Engineer: This site on the DUF5348 domain-containing protein sets an exposed leucine and a tyrosine among charges of both signs. How does a binder cover those greasy side chains while satisfying their polar neighbours?

The target sequence is: MVNIYRGTLVLNELGRYEIDGTSIYFTSGDQIEYLVNKVWKISRVEHNGEDYYLVADPGLKMLGLTARARI

The starting 79-residue minibinder is: QRFADIDPDALSEDEKRALDRALFDAYRENKRRLKRRARRNPELARLLDAVVAMLRAPGDGGYTREQLAQFDRALAMIQ

Structure prediction before any mutation:
């Protein structure tokens, strides 16, 4: 069974983004789906040495985005 | 030990992702014990600071052999 977890991205104690209220976190190379202006987008997550970023939207702040993951 | 036996330069991209998850999960599983022991052990406190730093700011291309060995040493000190 595939589970879909949807929620707000927050930072965890090691500076990784995770879906608030879940055990789902994102690290380098992971795929993430996120909501921009009511449209779902897909990107790879990478790290630039200071923070994680979305390859498809490198200037978009990840903190506070609505995101989802399928497990 | 386990992480110290890994050659990080020989890993595929998928293997690098798996290693990162294993390191993060190992930290999360052991962080309470690591922090507790570090209060009374300055060597472990320094190792733990290094482990947190490596996990917070992964280097370009992943982790180094030295970083993996430092994490293994920290874990060995709480056995």

Analyst: It begins with its first helix against the target's strands and loops, supported by its second helix and a loop. All structures and binding outcomes here are computational estimates, not measurements.

Engineer: What does Phe24→Tyr/Ala69→Glu do to the binder?

Analyst: Predicted binding is about level, so the start remains the running best. On the first helix, Tyr24 still lies against target Leu14, Arg16 and Tyr25, and adds hydrogen bonds to target Asn12 and Glu18. Binder Tyr63 loses its bond to target Arg16, perhaps offsetting them. Position 69, on the third helix, makes no lasting contact.

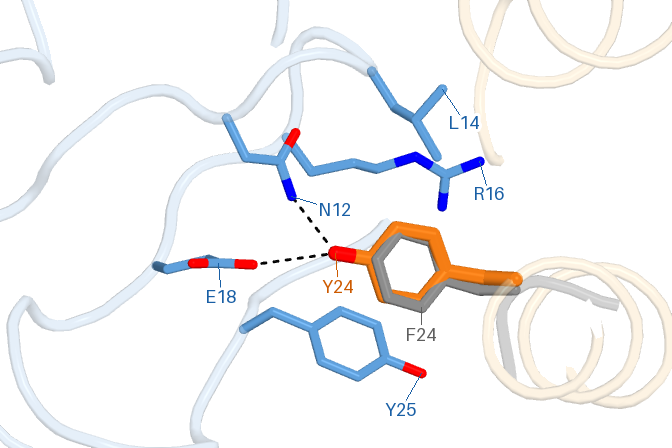
Phe24→Tyr is shown with the old side chain gray, the new one orange, and target Asn12, Leu14, Arg16, Glu18 and Tyr25 blue. Throughout, dashed lines are the polar contacts of just the one model drawn; the discussion ignores those that don't recur across predictions.

Engineer: And Arg21→Tyr/Leu55→Tyr?

Analyst: That is expected to hurt. Tyr21 touches target Tyr25 and Thr27, but only hydrogen-bonds to target Asp30, where arginine forms a salt bridge. On the second helix, Tyr55 adds packing against target Arg16, while binder Phe24 and Arg56 lose some packing. Either change could be responsible.

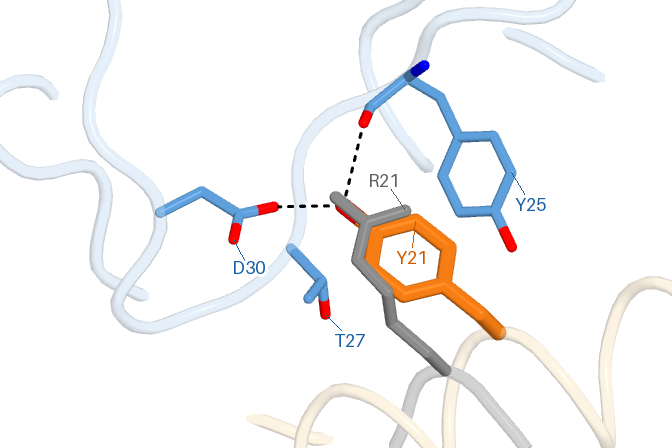
Arg21→Tyr appears beside target Tyr25, Thr27 and Asp30.

Engineer: What about Asp20→Gln/Arg56→Tyr?

Analyst: This variant is far less likely to bind, by the model, and cannot be placed reliably. Asp20 pairs with target Arg16, and Arg56 hydrogen-bonds to the backbone of target Glu13. Neutral glutamine cannot keep that charge pair, which may contribute.

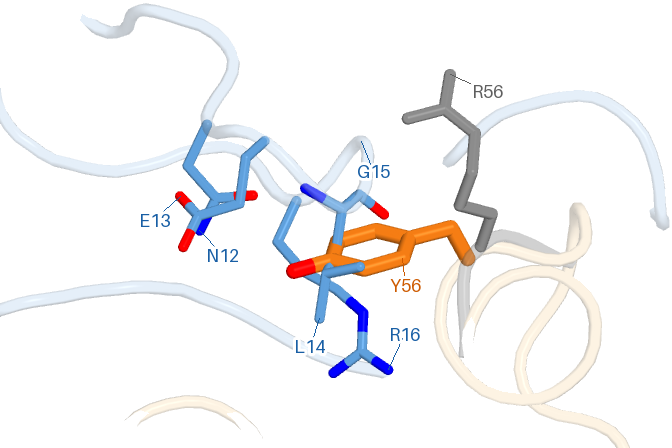
Arg56→Tyr is laid onto the earlier design's pose, near target Glu13, Leu14 and Arg16.

Engineer: How does Phe24→Met/Arg56→Leu fare?

Analyst: It is a predicted loss. Both new side chains still touch target Leu14, but Met24 no longer reaches target Asn12, and Leu56 has no side-chain donor for the backbone of target Glu13. Greasy contact alone seems a poor substitute.

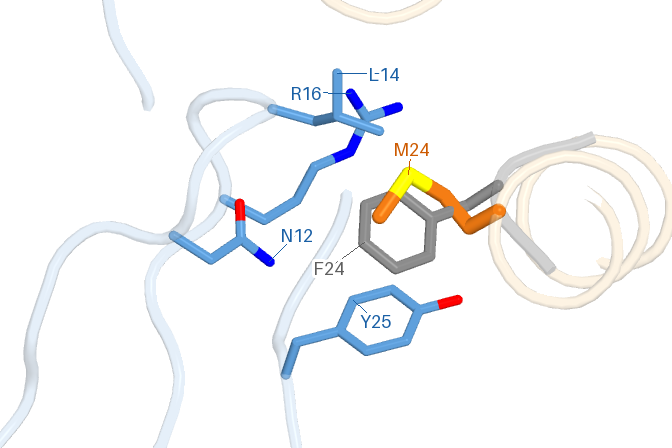
Phe24→Met is drawn with target Asn12, Leu14, Arg16 and Tyr25.

Engineer: And Arg17→Ile/Arg21→Lys?

Analyst: Little difference is predicted, and neither change is kept. Ile17 rests on target Gly29 as arginine does, while Lys21 preserves the salt bridge to target Asp30, suggesting that either positive side chain can serve.

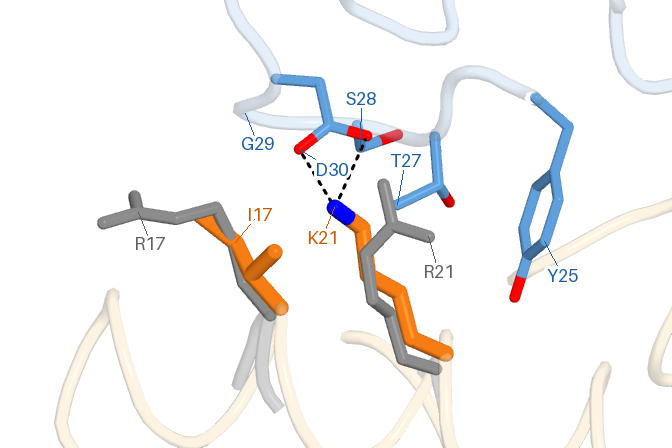
Arg17→Ile and Arg21→Lys appear with target Tyr25, Thr27, Gly29 and Asp30.

Engineer: What happens with Arg21→Val/Arg28→His?

Analyst: A weaker binder is expected, with no trustworthy placement. The changes remove two first-helix arginines that pair with target Asp30 and Glu18, respectively, and their costs cannot be separated.

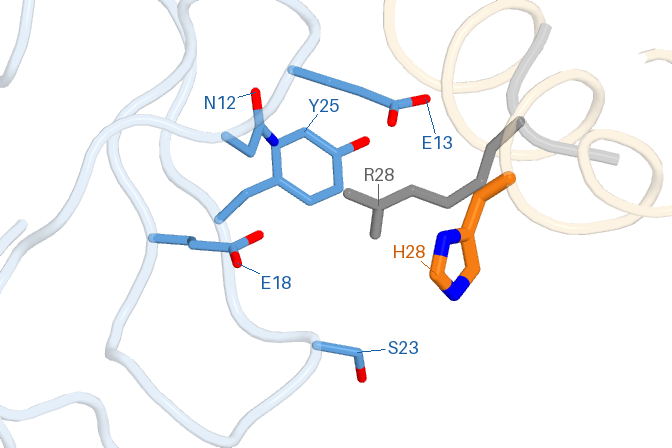
Arg28→His is shown near target Asn12, Glu18 and Tyr25.

Engineer: What about Asp25→Leu/Pro58→Leu?

Analyst: The pair is expected to hurt. Leu58 keeps the loop's contact with target His47, but Leu25 gives up aspartate's hydrogen bond to target Tyr25 without a lasting replacement, a plausible cause.

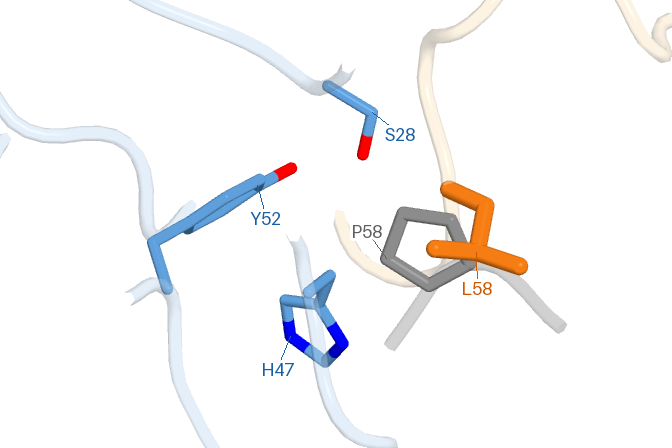
Pro58→Leu sits near target Ser28, His47 and Tyr52.

Engineer: And Asp20→Glu/Phe24→Gln?

Analyst: This is a large predicted gain, and it becomes the running best. Glu20, one carbon longer, keeps the salt bridge to target Arg16 and the hydrogen bond to target Thr27. Gln24 stays against target Arg16 and Tyr25 but leaves target Asn12 and Leu14. Elsewhere in the binder, Arg21 gains hydrogen bonds to target Tyr25, Arg28 gains one to the backbone of target Thr22, and Tyr63 loses its bond to target Arg16. The helix may sit more comfortably, though neither change can take sole credit.

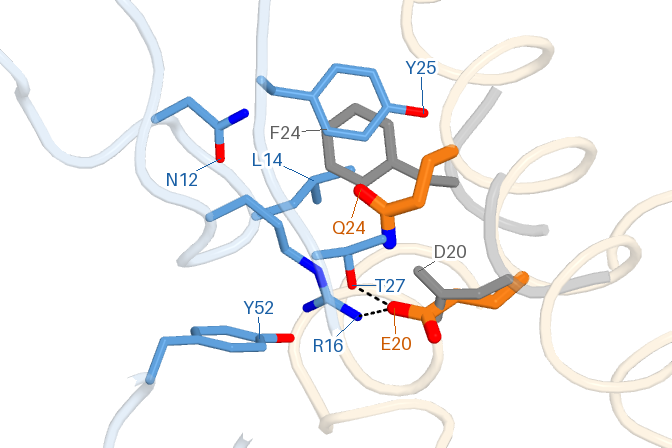
Asp20→Glu and Phe24→Gln appear with target Leu14, Arg16, Tyr25 and Thr27.

Engineer: From there, what does Arg28→His/Met54→Phe do?

Analyst: It is expected to be a stronger binder, and both changes join the running best. Position 28 trades its contacts with target Glu18, Thr22 and Ser23 for a hydrogen bond to target Asn12 and packing against target Leu14 and Tyr25. A compact polar ring plausibly suits this mixed patch, and histidine's earlier predicted loss may reflect the accompanying Val21 or different neighbours. Neither residue at 54 holds a target contact, though an indirect effect through the second helix is possible.

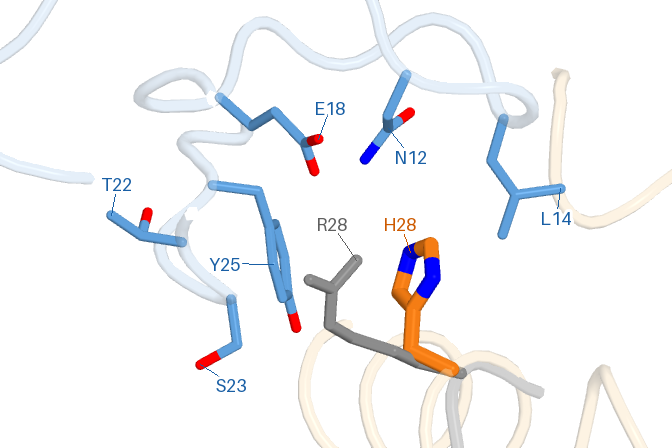
Arg28→His is drawn among target Asn12, Leu14, Glu18 and Tyr25.

Engineer: How about Arg21→Phe/Ala57→Lys?

Analyst: A much weaker binder is expected. Phe21 lies against target Thr27 and Asp30, but forfeits the salt bridge and the hydrogen bonds to target Tyr25. Binder His28 also leaves target Leu14. Lys57 retains the loop's backbone bond to target Arg16, so suspicion falls on covering an acid with an uncharged ring.

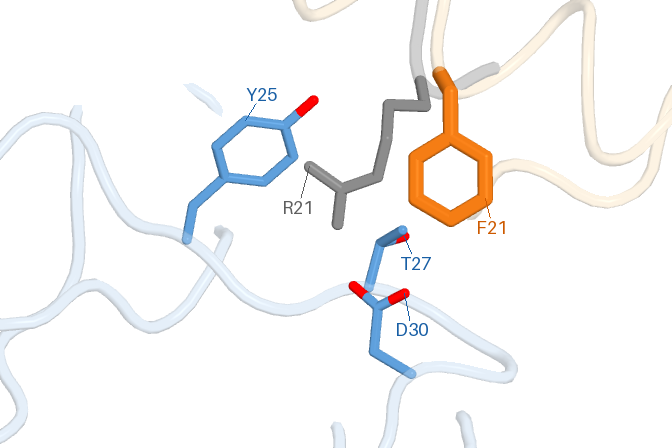
Arg21→Phe appears beside target Tyr25, Thr27 and Asp30.

Engineer: And Glu20→Lys/Pro58→Leu?

Analyst: By the model, binding is far less likely, and no dependable arrangement emerges. Lysine would put a positive charge where glutamate pairs with target Arg16, so repulsion is a reasonable guess. Replacing the proline against target His47 may also cost something.

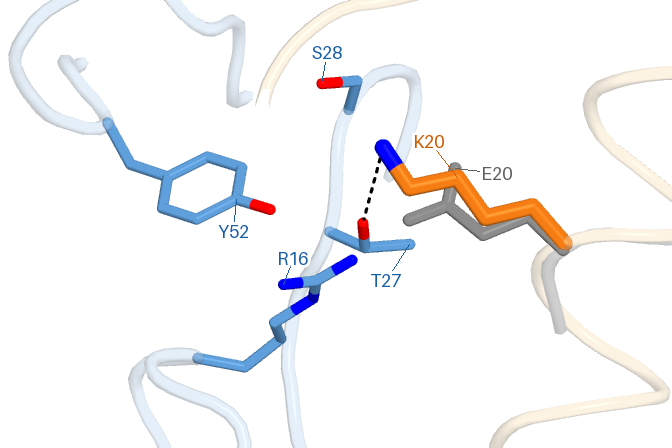
Glu20→Lys is shown near target Arg16, Thr27 and Tyr52.

Engineer: What comes of Glu20→Met/Tyr27→Phe?

Analyst: It brings a predicted loss. Met20 still touches target Thr27 but loses the hydrogen bond there and the salt bridge to target Arg16. Phe27 stays on target Leu14 but lacks the hydroxyl that bonds to target Glu13. Both changes remove polar contacts, which probably explains it.

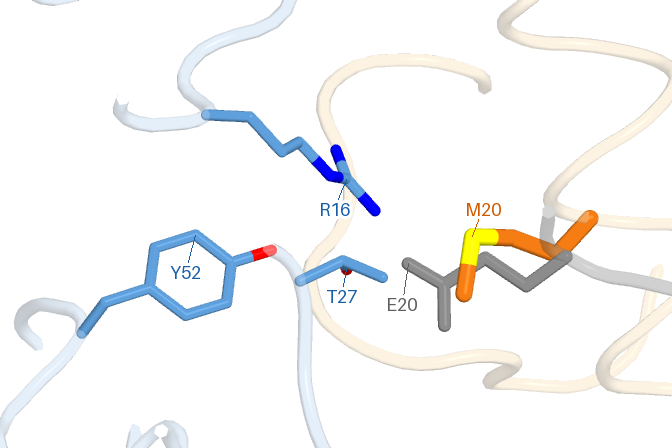
Glu20→Met is drawn with target Arg16, Thr27 and Tyr52.

Engineer: What about Gln24→His/His28→Arg?

Analyst: That is expected to hurt badly. His24 adds contact with target Leu14, while Arg28 regains target Glu18 but gives up target Asn12 and Leu14. Binder Arg21 also loses a hydrogen bond to target Tyr25. The restored salt bridge apparently cannot compensate.

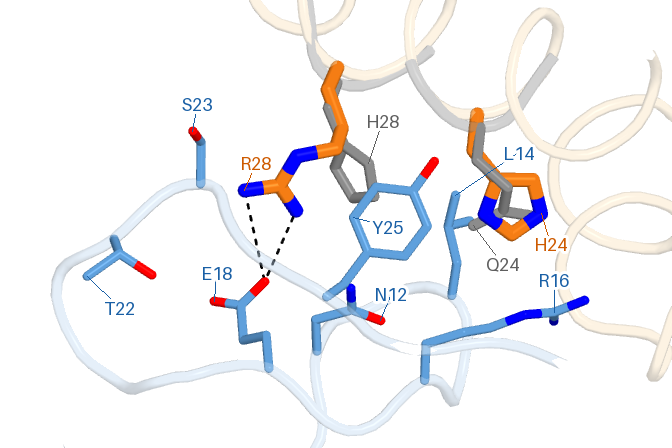
Gln24→His and His28→Arg appear among target Asn12, Leu14, Glu18 and Tyr25.

Engineer: And Gln24→Leu/Leu55→Lys?

Analyst: The predicted loss is large, and the new contacts are too uncertain to read. Leucine removes a polar group beside target Arg16, while lysine brings positive charge to a position touching target Leu14 and Arg16. Either could be a mismatch.

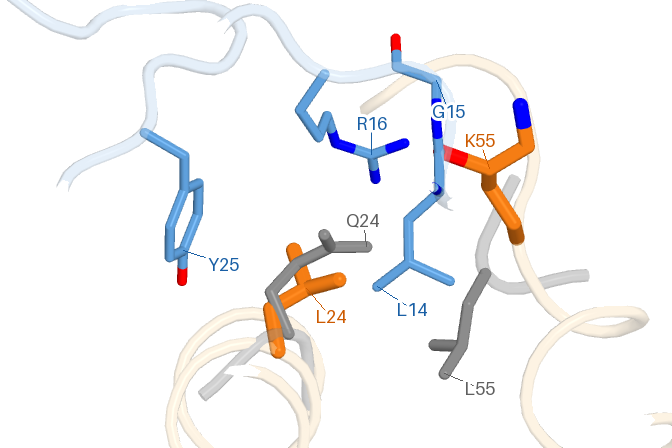
Gln24→Leu and Leu55→Lys are shown with target Leu14, Arg16 and Tyr25.

Engineer: How does Gln24→Val/Lys31→Tyr fare?

Analyst: It is expected to be a far weaker binder. The short Val24 touches target Leu14 instead of target Arg16, and Tyr31 only grazes target Glu13, lysine's salt-bridge partner. Binder Arg56 and Ala57 also lose their backbone bonds to target Arg16, suggesting that the disturbance spreads beyond the first helix.

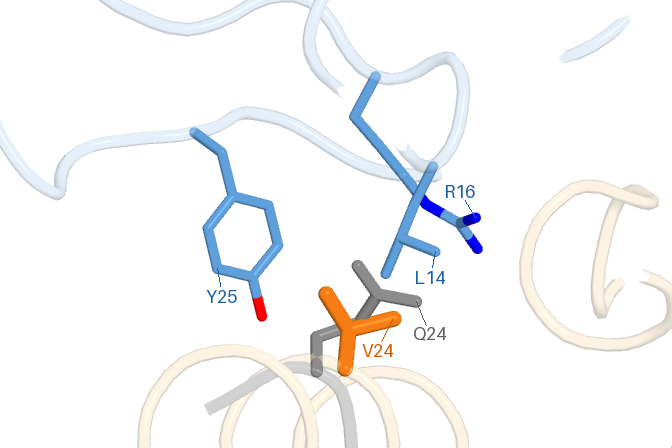
Gln24→Val sits beside target Leu14, Arg16 and Tyr25.

Engineer: What about Lys35→Glu/Ala57→Glu?

Analyst: Predicted binding is essentially unchanged, so the running best stands. Position 35 loses its salt bridge to target Glu13, but binder Lys31 gains packing there, perhaps compensating. Glu57 keeps the bond to target Arg16, which uses only the binder's backbone.

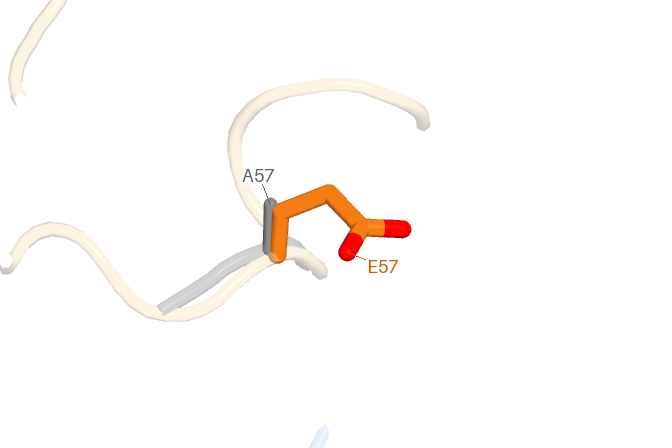
Ala57→Glu is shown with no target residue close enough to draw.

Engineer: Which design is best overall?

Analyst: The one carrying Asp20→Glu/Phe24→Gln/Arg28→His/Met54→Phe. Its interface is confidently modelled, and it is expected to be a far stronger binder than the start.

Its sequence is: QRFADIDPDALSEDEKRALERALQDAYHENKRRLKRRARRNPELARLLDAVVAFLRAPGDGGYTREQLAQFDRALAMIQ

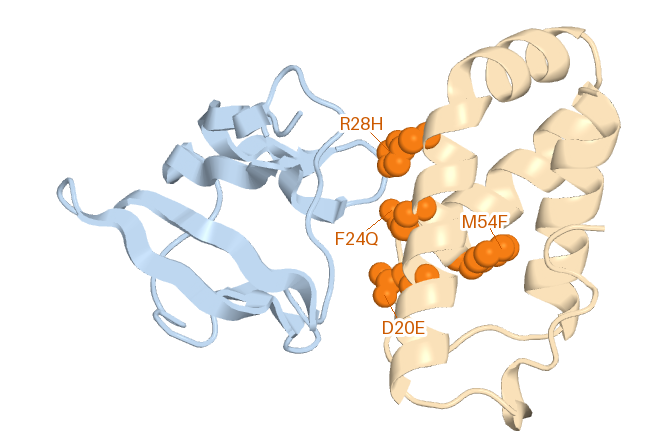
The whole final complex shows the target pale blue and the binder pale orange, with side chains that differ from the start as orange spheres.

Engineer: So what does this target want from a binder?

Analyst: Because the changes come in pairs, individual preferences are inferences. Along the binder's first helix, the predictions favor complementary charges: an acid at 20 for target Arg16, and positive side chains at 21 for target Asp30 and at 31 for target Glu13. Between them, they favor side chains that pack while carrying polar groups: Gln24, Asp25, Tyr27 and His28, around target Leu14 and Tyr25. Binder Leu55 through Pro58 complete the interface, touching target Leu14 and His47 and offering backbone bonds to target Arg16.

Binder positions 17, 35 and 69 look more tolerant. The predictions argue against neutralizing or reversing the charge at 20, removing it at 21, putting aliphatic side chains at 24, or trading polar contacts for hydrophobic bulk.